Mutations in a helical minibinder directed at archaeal prefoldin subunit alpha

This site on archaeal prefoldin subunit alpha asks a binder to cover two chemically different surfaces at once. One consists of strands and a loop, with nonpolar side chains and exposed backbone. The other is a helix on which small alanines lie among charged and polar residues.

Target sequence: MANEEELNRLAAELQVQQSNGEAIRQQIQAMQSSLLEIGAAMNAVQNLKKVKGDTLVPLGAGVFLSCPKPDPERVVINIGANVMVQKKPEEAVKLLEERQKAIRDAISSAQQDLEQAVSAIDEIKKRANSIAAEEGRNVRPPKE

Starting 64-residue binder: MSPRERLRRRIEARIAELRAMIAATERLQEARASRGLPPSRRNDNALQMYRIELRNFLDALAEL

The two are predicted to dock like this:
């Protein structure tokens, strides 16, 4: 029947859109995790001057390396492609704020893409239900 | 080659890559505009990120 071909096409479209929606959700989760990591880094950089005395670096198994107090006026930051540059804390915070803004914009765009995928899924389901209702009227139901 | 010269070449290579990626992405948006389509949001986000990285690399090159 023509309805069976249409339902098969709708099922294929549904699978594509559901897969697309799940990929977008995973991208949003990854970007949200990146925002949290950047926020924590900004907080640590902004509080660098509050560090007193030597810093203990854990090596594992309850062993620590004692390091001199870090220089509160210098951080090293990866600007991409594993190129490390030295920045003042305020410059590093500005750079990190730029990254956060770009990520927030990307999340907003991904949320809009997700809304479109959800709308497509809903339309596919509505069309499939309409075809199923037509098929029910065209096929005599078994007598109770 | 000195370590500073190796770093400079790495920075210059990345700048060239970023410029190529920006140009390619801009061409995709221009092609969409010529067909009456709205710009791709993914391409706009990529451009934003590429341009941020490019600025940082140009700054790093200037500080060498």
């Amino acid at each position: 029947m023509a309805n069976e071909e249409e339902l098969n096409r709708l099922a294929a479209e549904l699978q594509v859109q559901q897969s697309n929606g799940e990929a977008i959700r995973q991208q949003i989760q990854a970007m949200q995790s990146s925002l949290l990591e950047i926020g924590a880094a900004m907080n640590a950089v902004q509080n660098l001057k509050k560090v007193k005395g030597d810093t203990l670096v854990p090596l594992g198994a309850g062993v620590f390396l004692s390091c001199p107090k870090p220089d509160p006026e210098r951080v090293v930051i990866n600007i991409g492609a594993n190129v490390m540059v030295q920045k003042k804390p305020e410059e590093a915070v500005k750079l990190l704020e730029e990254r956060q803004k770009a990520i927030r914009d990307a999340i907003s765009s991904a949320q809009q893409d997700l809304e479109q995928a959800v709308s497509a899924i809903d339309e596919i389901k509505k069309r499939a239900n309409s075809i199923a209702a037509e098929e029910g009227r065209n096929v005599r139901p078994p007598k109770e | 080659m000195s370590p500073r010269e190796r770093l400079r070449r790495r920075i210059e290579a990345r700048i060239a890559e970023l410029r190529a990626m920006i140009a390619a992405t801009e061409r995709l948006q221009e092609a969409r505009a010529s067909r009456g389509l709205p710009p791709s949001r993914r391409n706009d986000n990529a451009l934003q990120m590429y341009r941020i990285e490019l600025r940082n690399f140009l700054d790093a090159l200037a500080e060498l």

Binder helix 1 lay against target A81 and V83. Binder helix 2 followed the target helix from D113 to L95 and reached the strand residues I79, G80, V83 and K87. All structures and binding outcomes described here were computed, and none was measured. Each round mutated the best binder so far, called the reference.

In round 1, A to V at position 60 gave a predicted loss. The alanine, late in helix 2, had only grazed target I79 and V85. A branched side chain may have fitted poorly there, although the variant could not be placed reliably enough to tell.

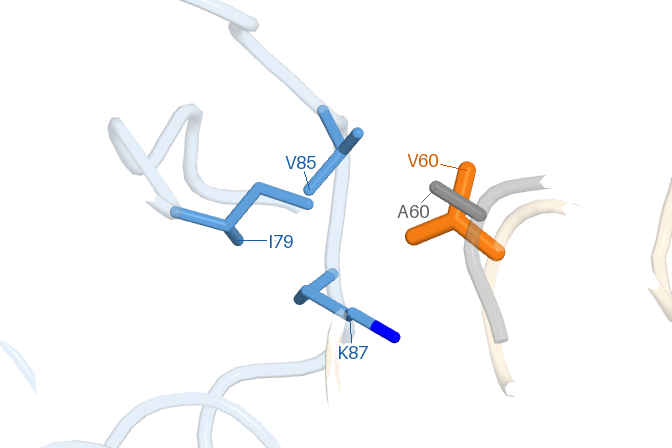
A to V at position 60 near target I79, V85 and K87, with the old side chain gray, the new one orange and target residues blue. Throughout, dashed lines are the polar contacts of just the one model drawn; the text follows the consensus of the predictions, so the two can differ.

In round 2, Q to E at position 48 left the prediction about level. Both side chains rested on target A102. Glutamate formed a salt bridge with target K101 but replaced a hydrogen bond to target D105 with a close approach of like charges, and these effects may have cancelled. The reference was kept.

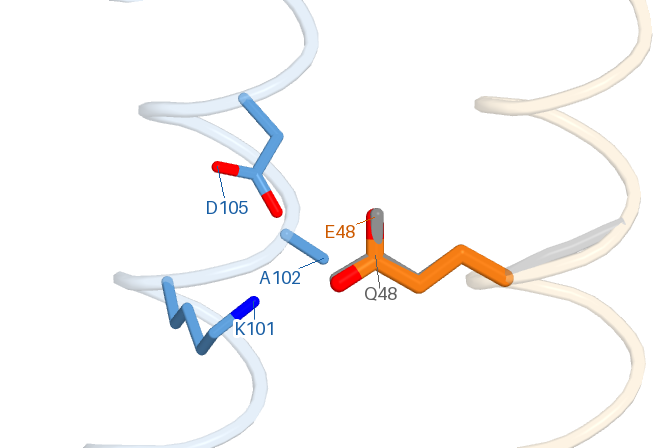
Q to E at position 48 beside target K101, A102 and D105.

Round 3, R to K at position 10, made little predicted difference and was not retained. Arginine had hydrogen-bonded from helix 1 to the backbone of target A81, whereas lysine lay against target V83, apparently an even trade.

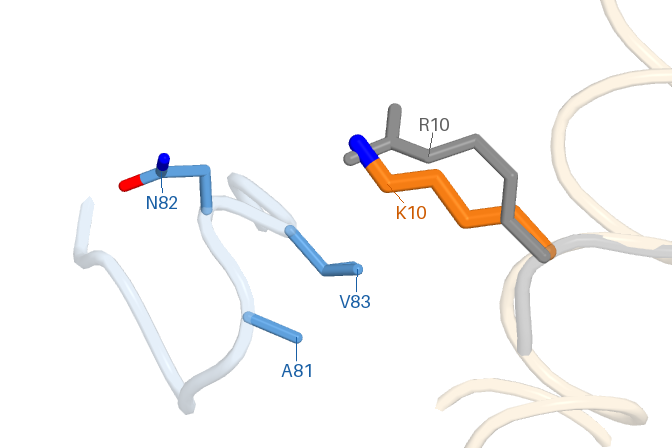
R to K at position 10 beside target A81, N82 and V83.

Round 4 combined R to Q at positions 10 and 42, R to F at position 55 and F to N at position 57, and came out far behind in the prediction. The arginines had supplied the hydrogen bond to target A81 and salt bridges to target D113 and E98, while the phenylalanine had covered target I79, G80 and V83. No dependable binding mode emerged, and this round alone could not apportion the loss.

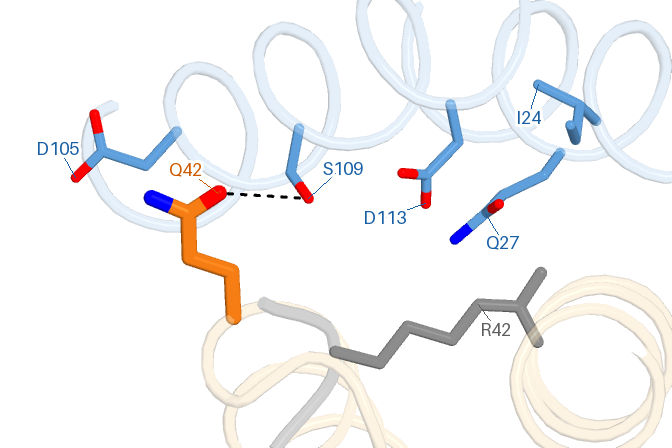
R to Q at position 42, with target residues including Q27, S109 and D113.

In round 5, F to N at position 57 alone produced a large predicted loss. The binder's placement again became uncertain, probably because a small polar amide could not replace a ring spread across target I79, G80 and V83. This mutation could have accounted for round 4, though the others were not thereby shown to be harmless.

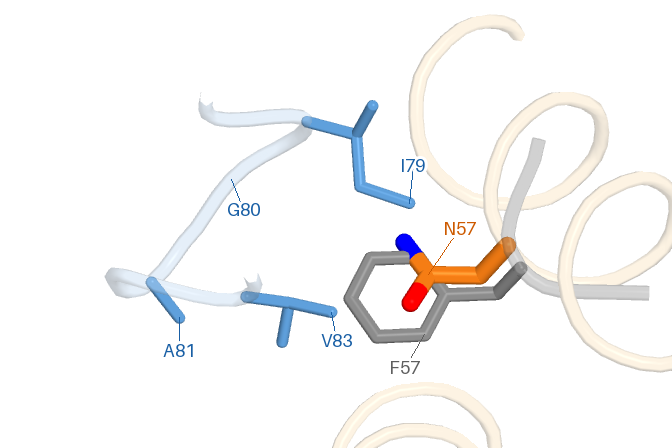
F to N at position 57 beside target I79, G80, A81 and V83.

Round 6, N to A at position 56, gave a predicted gain and became the reference. Asparagine had touched target I79 and L95, and alanine kept only I79. Binder I52 now reached target R99 and binder E53 met target G80, while binder E63 lost its salt bridge to target K87. A methyl group plausibly suited these nonpolar neighbours better than an amide and let the helix settle closer.

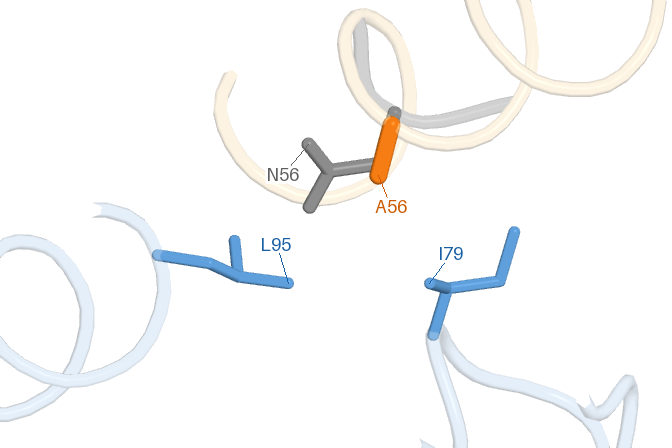
N to A at position 56 beside target I79 and L95.

In round 7, I to K at position 52 with A to L at position 56 made a much poorer predicted binder. Isoleucine had leaned on target E98 and R99, and alanine on target I79. Added charge at one position or bulk at the other may have disturbed that fit, but no reliable model was available to distinguish them.

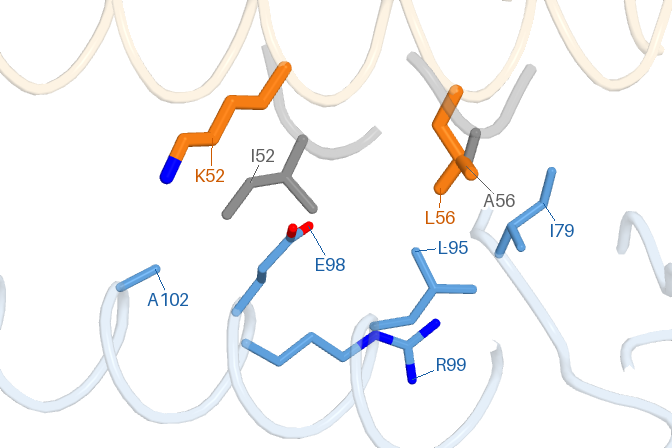
I to K at position 52 and A to L at position 56 near target I79, L95, E98 and R99.

Round 8, R to Y at position 10, fell far behind in the prediction. It removed the arginine that bonded to the backbone of target A81 and left the binding geometry unresolved. Since lysine had been tolerated, this position may prefer a flexible, positive side chain to a rigid ring.

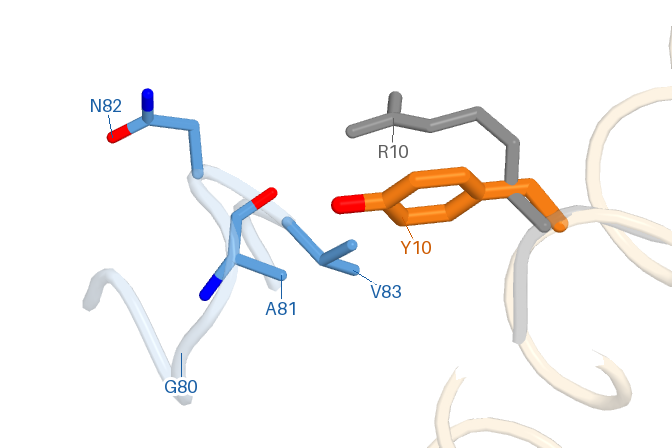
R to Y at position 10, overlaid on the reference pose near target A81, N82 and V83.

In round 9, I to F at position 52 brought a large predicted loss. No convincing complex was obtained. Because both side chains are nonpolar, the space beside target E98 and R99 seemed to select for size and shape.

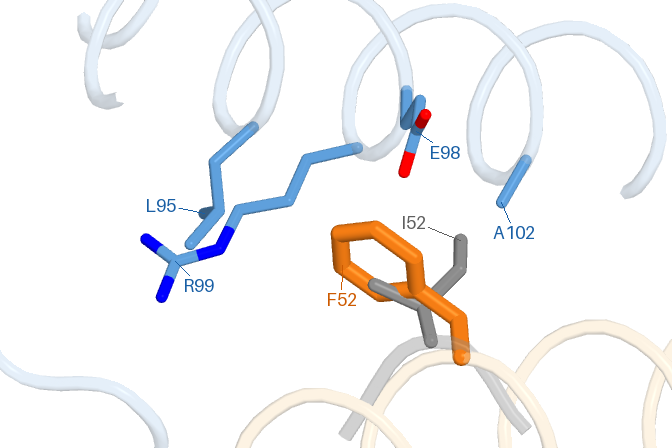
I to F at position 52 beside target L95, E98, R99 and A102.

Round 10, R to K at position 14, yielded a poorer predicted binder. Arginine had reached from helix 1 to target A81, whereas the shorter lysine held no lasting contact. Binder E53 also left target G80, although binder I11 gained contact with target V83. Positive charge alone appeared insufficient here.

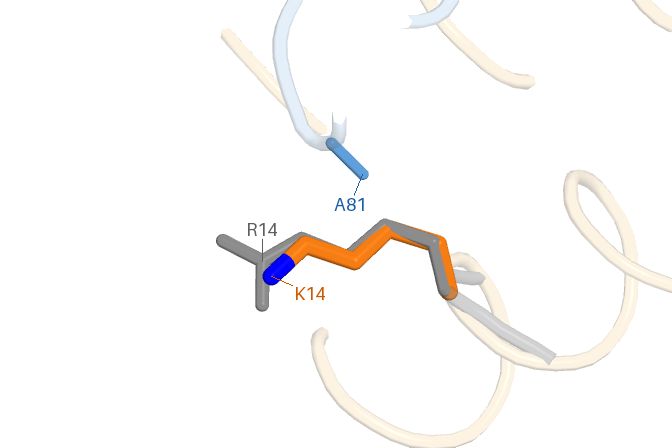
R to K at position 14 beside target A81.

Round 11 joined R to G at position 14, R to K at position 42, N to L at position 45 and Q to K at position 48, for a predicted loss. Leucine spread over target A102, I103 and A106, binder K48 paired with target D105, and position 42 had no stable contact before or after. However, glycine gave up target A81, and binder M49 left target A102. Losing R14 may have outweighed the new contacts, in keeping with round 10, but its effect was not isolated.

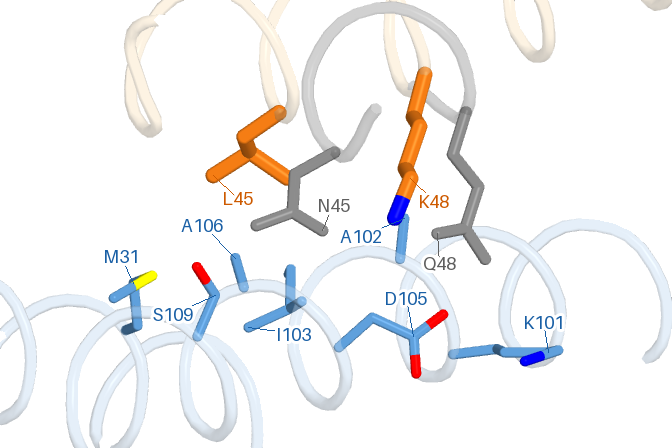
N to L at position 45 and Q to K at position 48 near target A102, I103, D105 and A106.

In round 12, R to H at position 41 with F to H at position 57 came out ahead in the prediction, and both were carried forward. Binder H41 still touched target S109 but lacked arginine's hydrogen bond to target Q112 and salt bridge to target D113. Binder H57 preserved the ring's contacts with target I79, G80 and V83 and added a hydrogen bond to the G80 backbone. Binder R10 now bonded to the backbone of target N82, and binder I11 met target V83. A ring with polar nitrogens plausibly suited the exposed backbone, though neither mutation was tested alone.

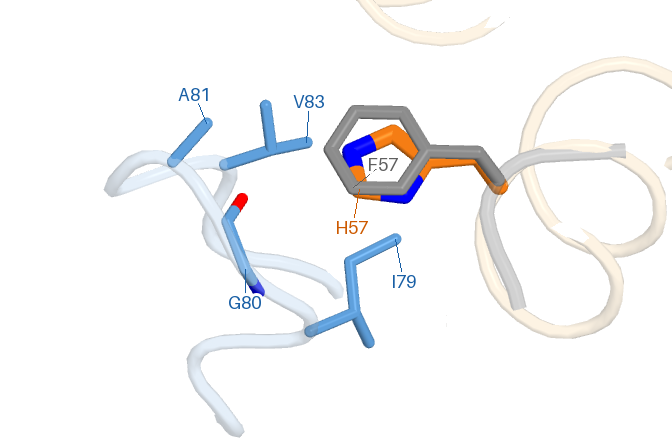
F to H at position 57 beside target I79, G80, A81 and V83.

Round 13 introduced R to N at position 10, R to M at position 14, E to D at position 53 and A to G at position 60, with a large predicted loss. The arginines had engaged target N82 and A81, the glutamate target G80, and the alanine, faintly, target I79 and V85. The variant had no trustworthy placement, perhaps because so much of its hold around the target loop changed together.

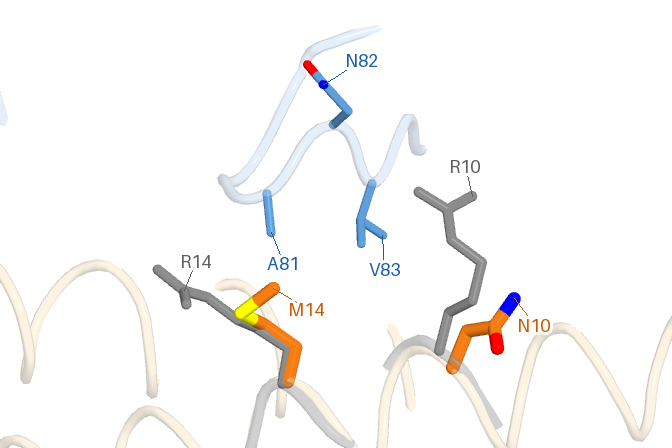
R to N at position 10 and R to M at position 14, overlaid on the reference pose near target A81, N82 and V83.

In round 14, R to H at position 55 with H to Y at position 57 gave a far poorer predicted binder. Histidine, shorter and mostly neutral, would be unlikely to maintain the salt bridge to target E98, and tyrosine might not fit against target G80. With the modelled complex uncertain, either explanation remained possible.

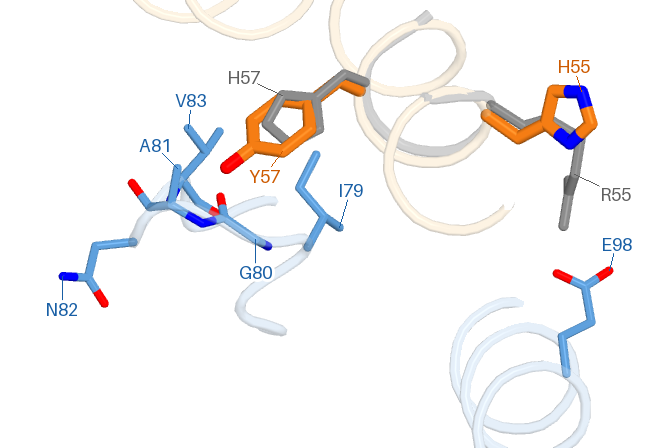
R to H at position 55 and H to Y at position 57, overlaid on the reference pose near target I79, G80, V83 and E98.

Round 15 combined A to G at positions 16 and 20, N to F at position 45 and D to E at position 59, and its predicted gain made it the reference. Neither helix 1 position engaged the target before or after. Asparagine had rested on target A106, whereas phenylalanine also covered target A102 and I103. The longer glutamate reached target K87 in a salt bridge, while binder Q48 lost its hydrogen bond to target D105. Broader nonpolar coverage and the new charge pair were plausible contributors, but they were not separated, and leucine had covered the same patch in round 11 without a net gain.

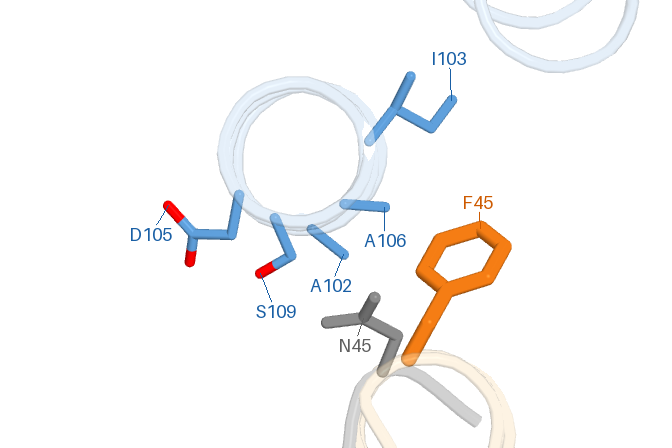
N to F at position 45 beside target A102, I103 and A106.

In round 16, L to M at position 7 with A to R at position 60 came out behind in the prediction. Methionine, like leucine, only brushed target V83, while arginine lay against target V85, which alanine had skimmed along with I79. These contacts did not clearly explain the loss.

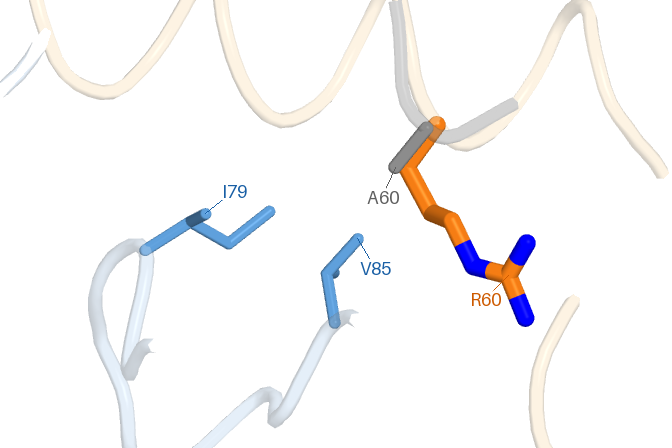
A to R at position 60 beside target I79 and V85.

Round 17, Y to D at position 50, was roughly neutral in the prediction. Neither side chain held a target contact, and although binder Q48 recovered its hydrogen bond to target D105, the reference stood.

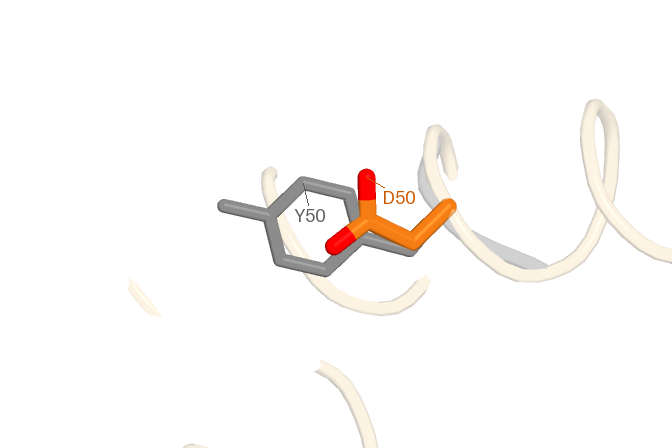
Y to D at position 50, with no target residue near enough to draw.

In round 18, M to P at position 1 left predicted binding essentially unchanged and was not kept. This terminal residue made no persistent target contact in either form.

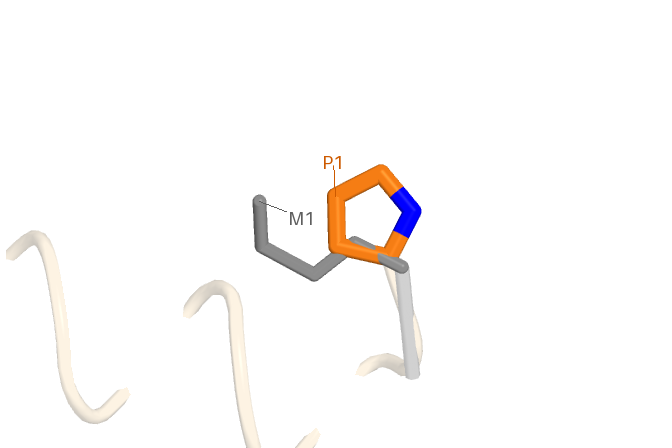
M to P at position 1, with no target residue within drawing range.

Round 19 made I to T at position 11, Q to A at position 48, E to A at position 53 and E to R at position 59, and the predicted loss was large. The original residues had met target V83, A102, G80 and K87, respectively. Reduced packing and a positive charge facing K87 could both have contributed, though the variant could not be positioned with confidence.

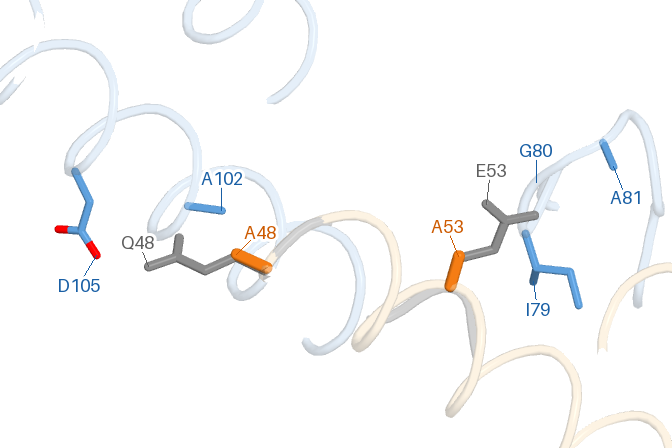
Q to A at position 48 and E to A at position 53, overlaid on the reference pose near target G80, A102 and D105.

The best design was that of round 15, a far better predicted binder than the start, with a confidently modelled interface. It carried A56 from round 6, H41 and H57 from round 12, and G16, G20, F45 and E59 from round 15.

Final sequence: MSPRERLRRRIEARIGELRGMIAATERLQEARASRGLPPSHRNDFALQMYRIELRAHLEALAEL

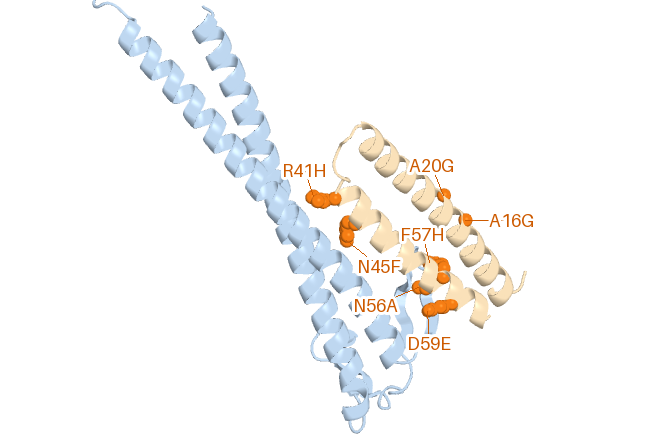
The final complex, with the target pale blue, the binder pale orange and side chains that differ from the start shown as orange spheres.

Against the target strands and loop, the predictions favored a small nonpolar residue at binder position 56 beside target I79, and a compact ring at 57 over target I79, G80 and V83, with histidine also bonding to the backbone. They favored arginine or lysine at binder position 10 and arginine at 14, with binder I11 and E53 completing this surface. Along the target helix, the preferred binder placed I52 against target E98 and R99, F45 over target A102, I103 and A106, Q48 on target A102 and H41 on target S109. Binder R55 and E59 complemented target E98 and K87, although support for positions 11, 41, 45, 53, 55 and 59 came only from combined mutations. The predictions disfavored asparagine at binder position 57, tyrosine at 10, phenylalanine at 52, lysine at 14 and valine at 60, where every variant that replaced the alanine came out behind.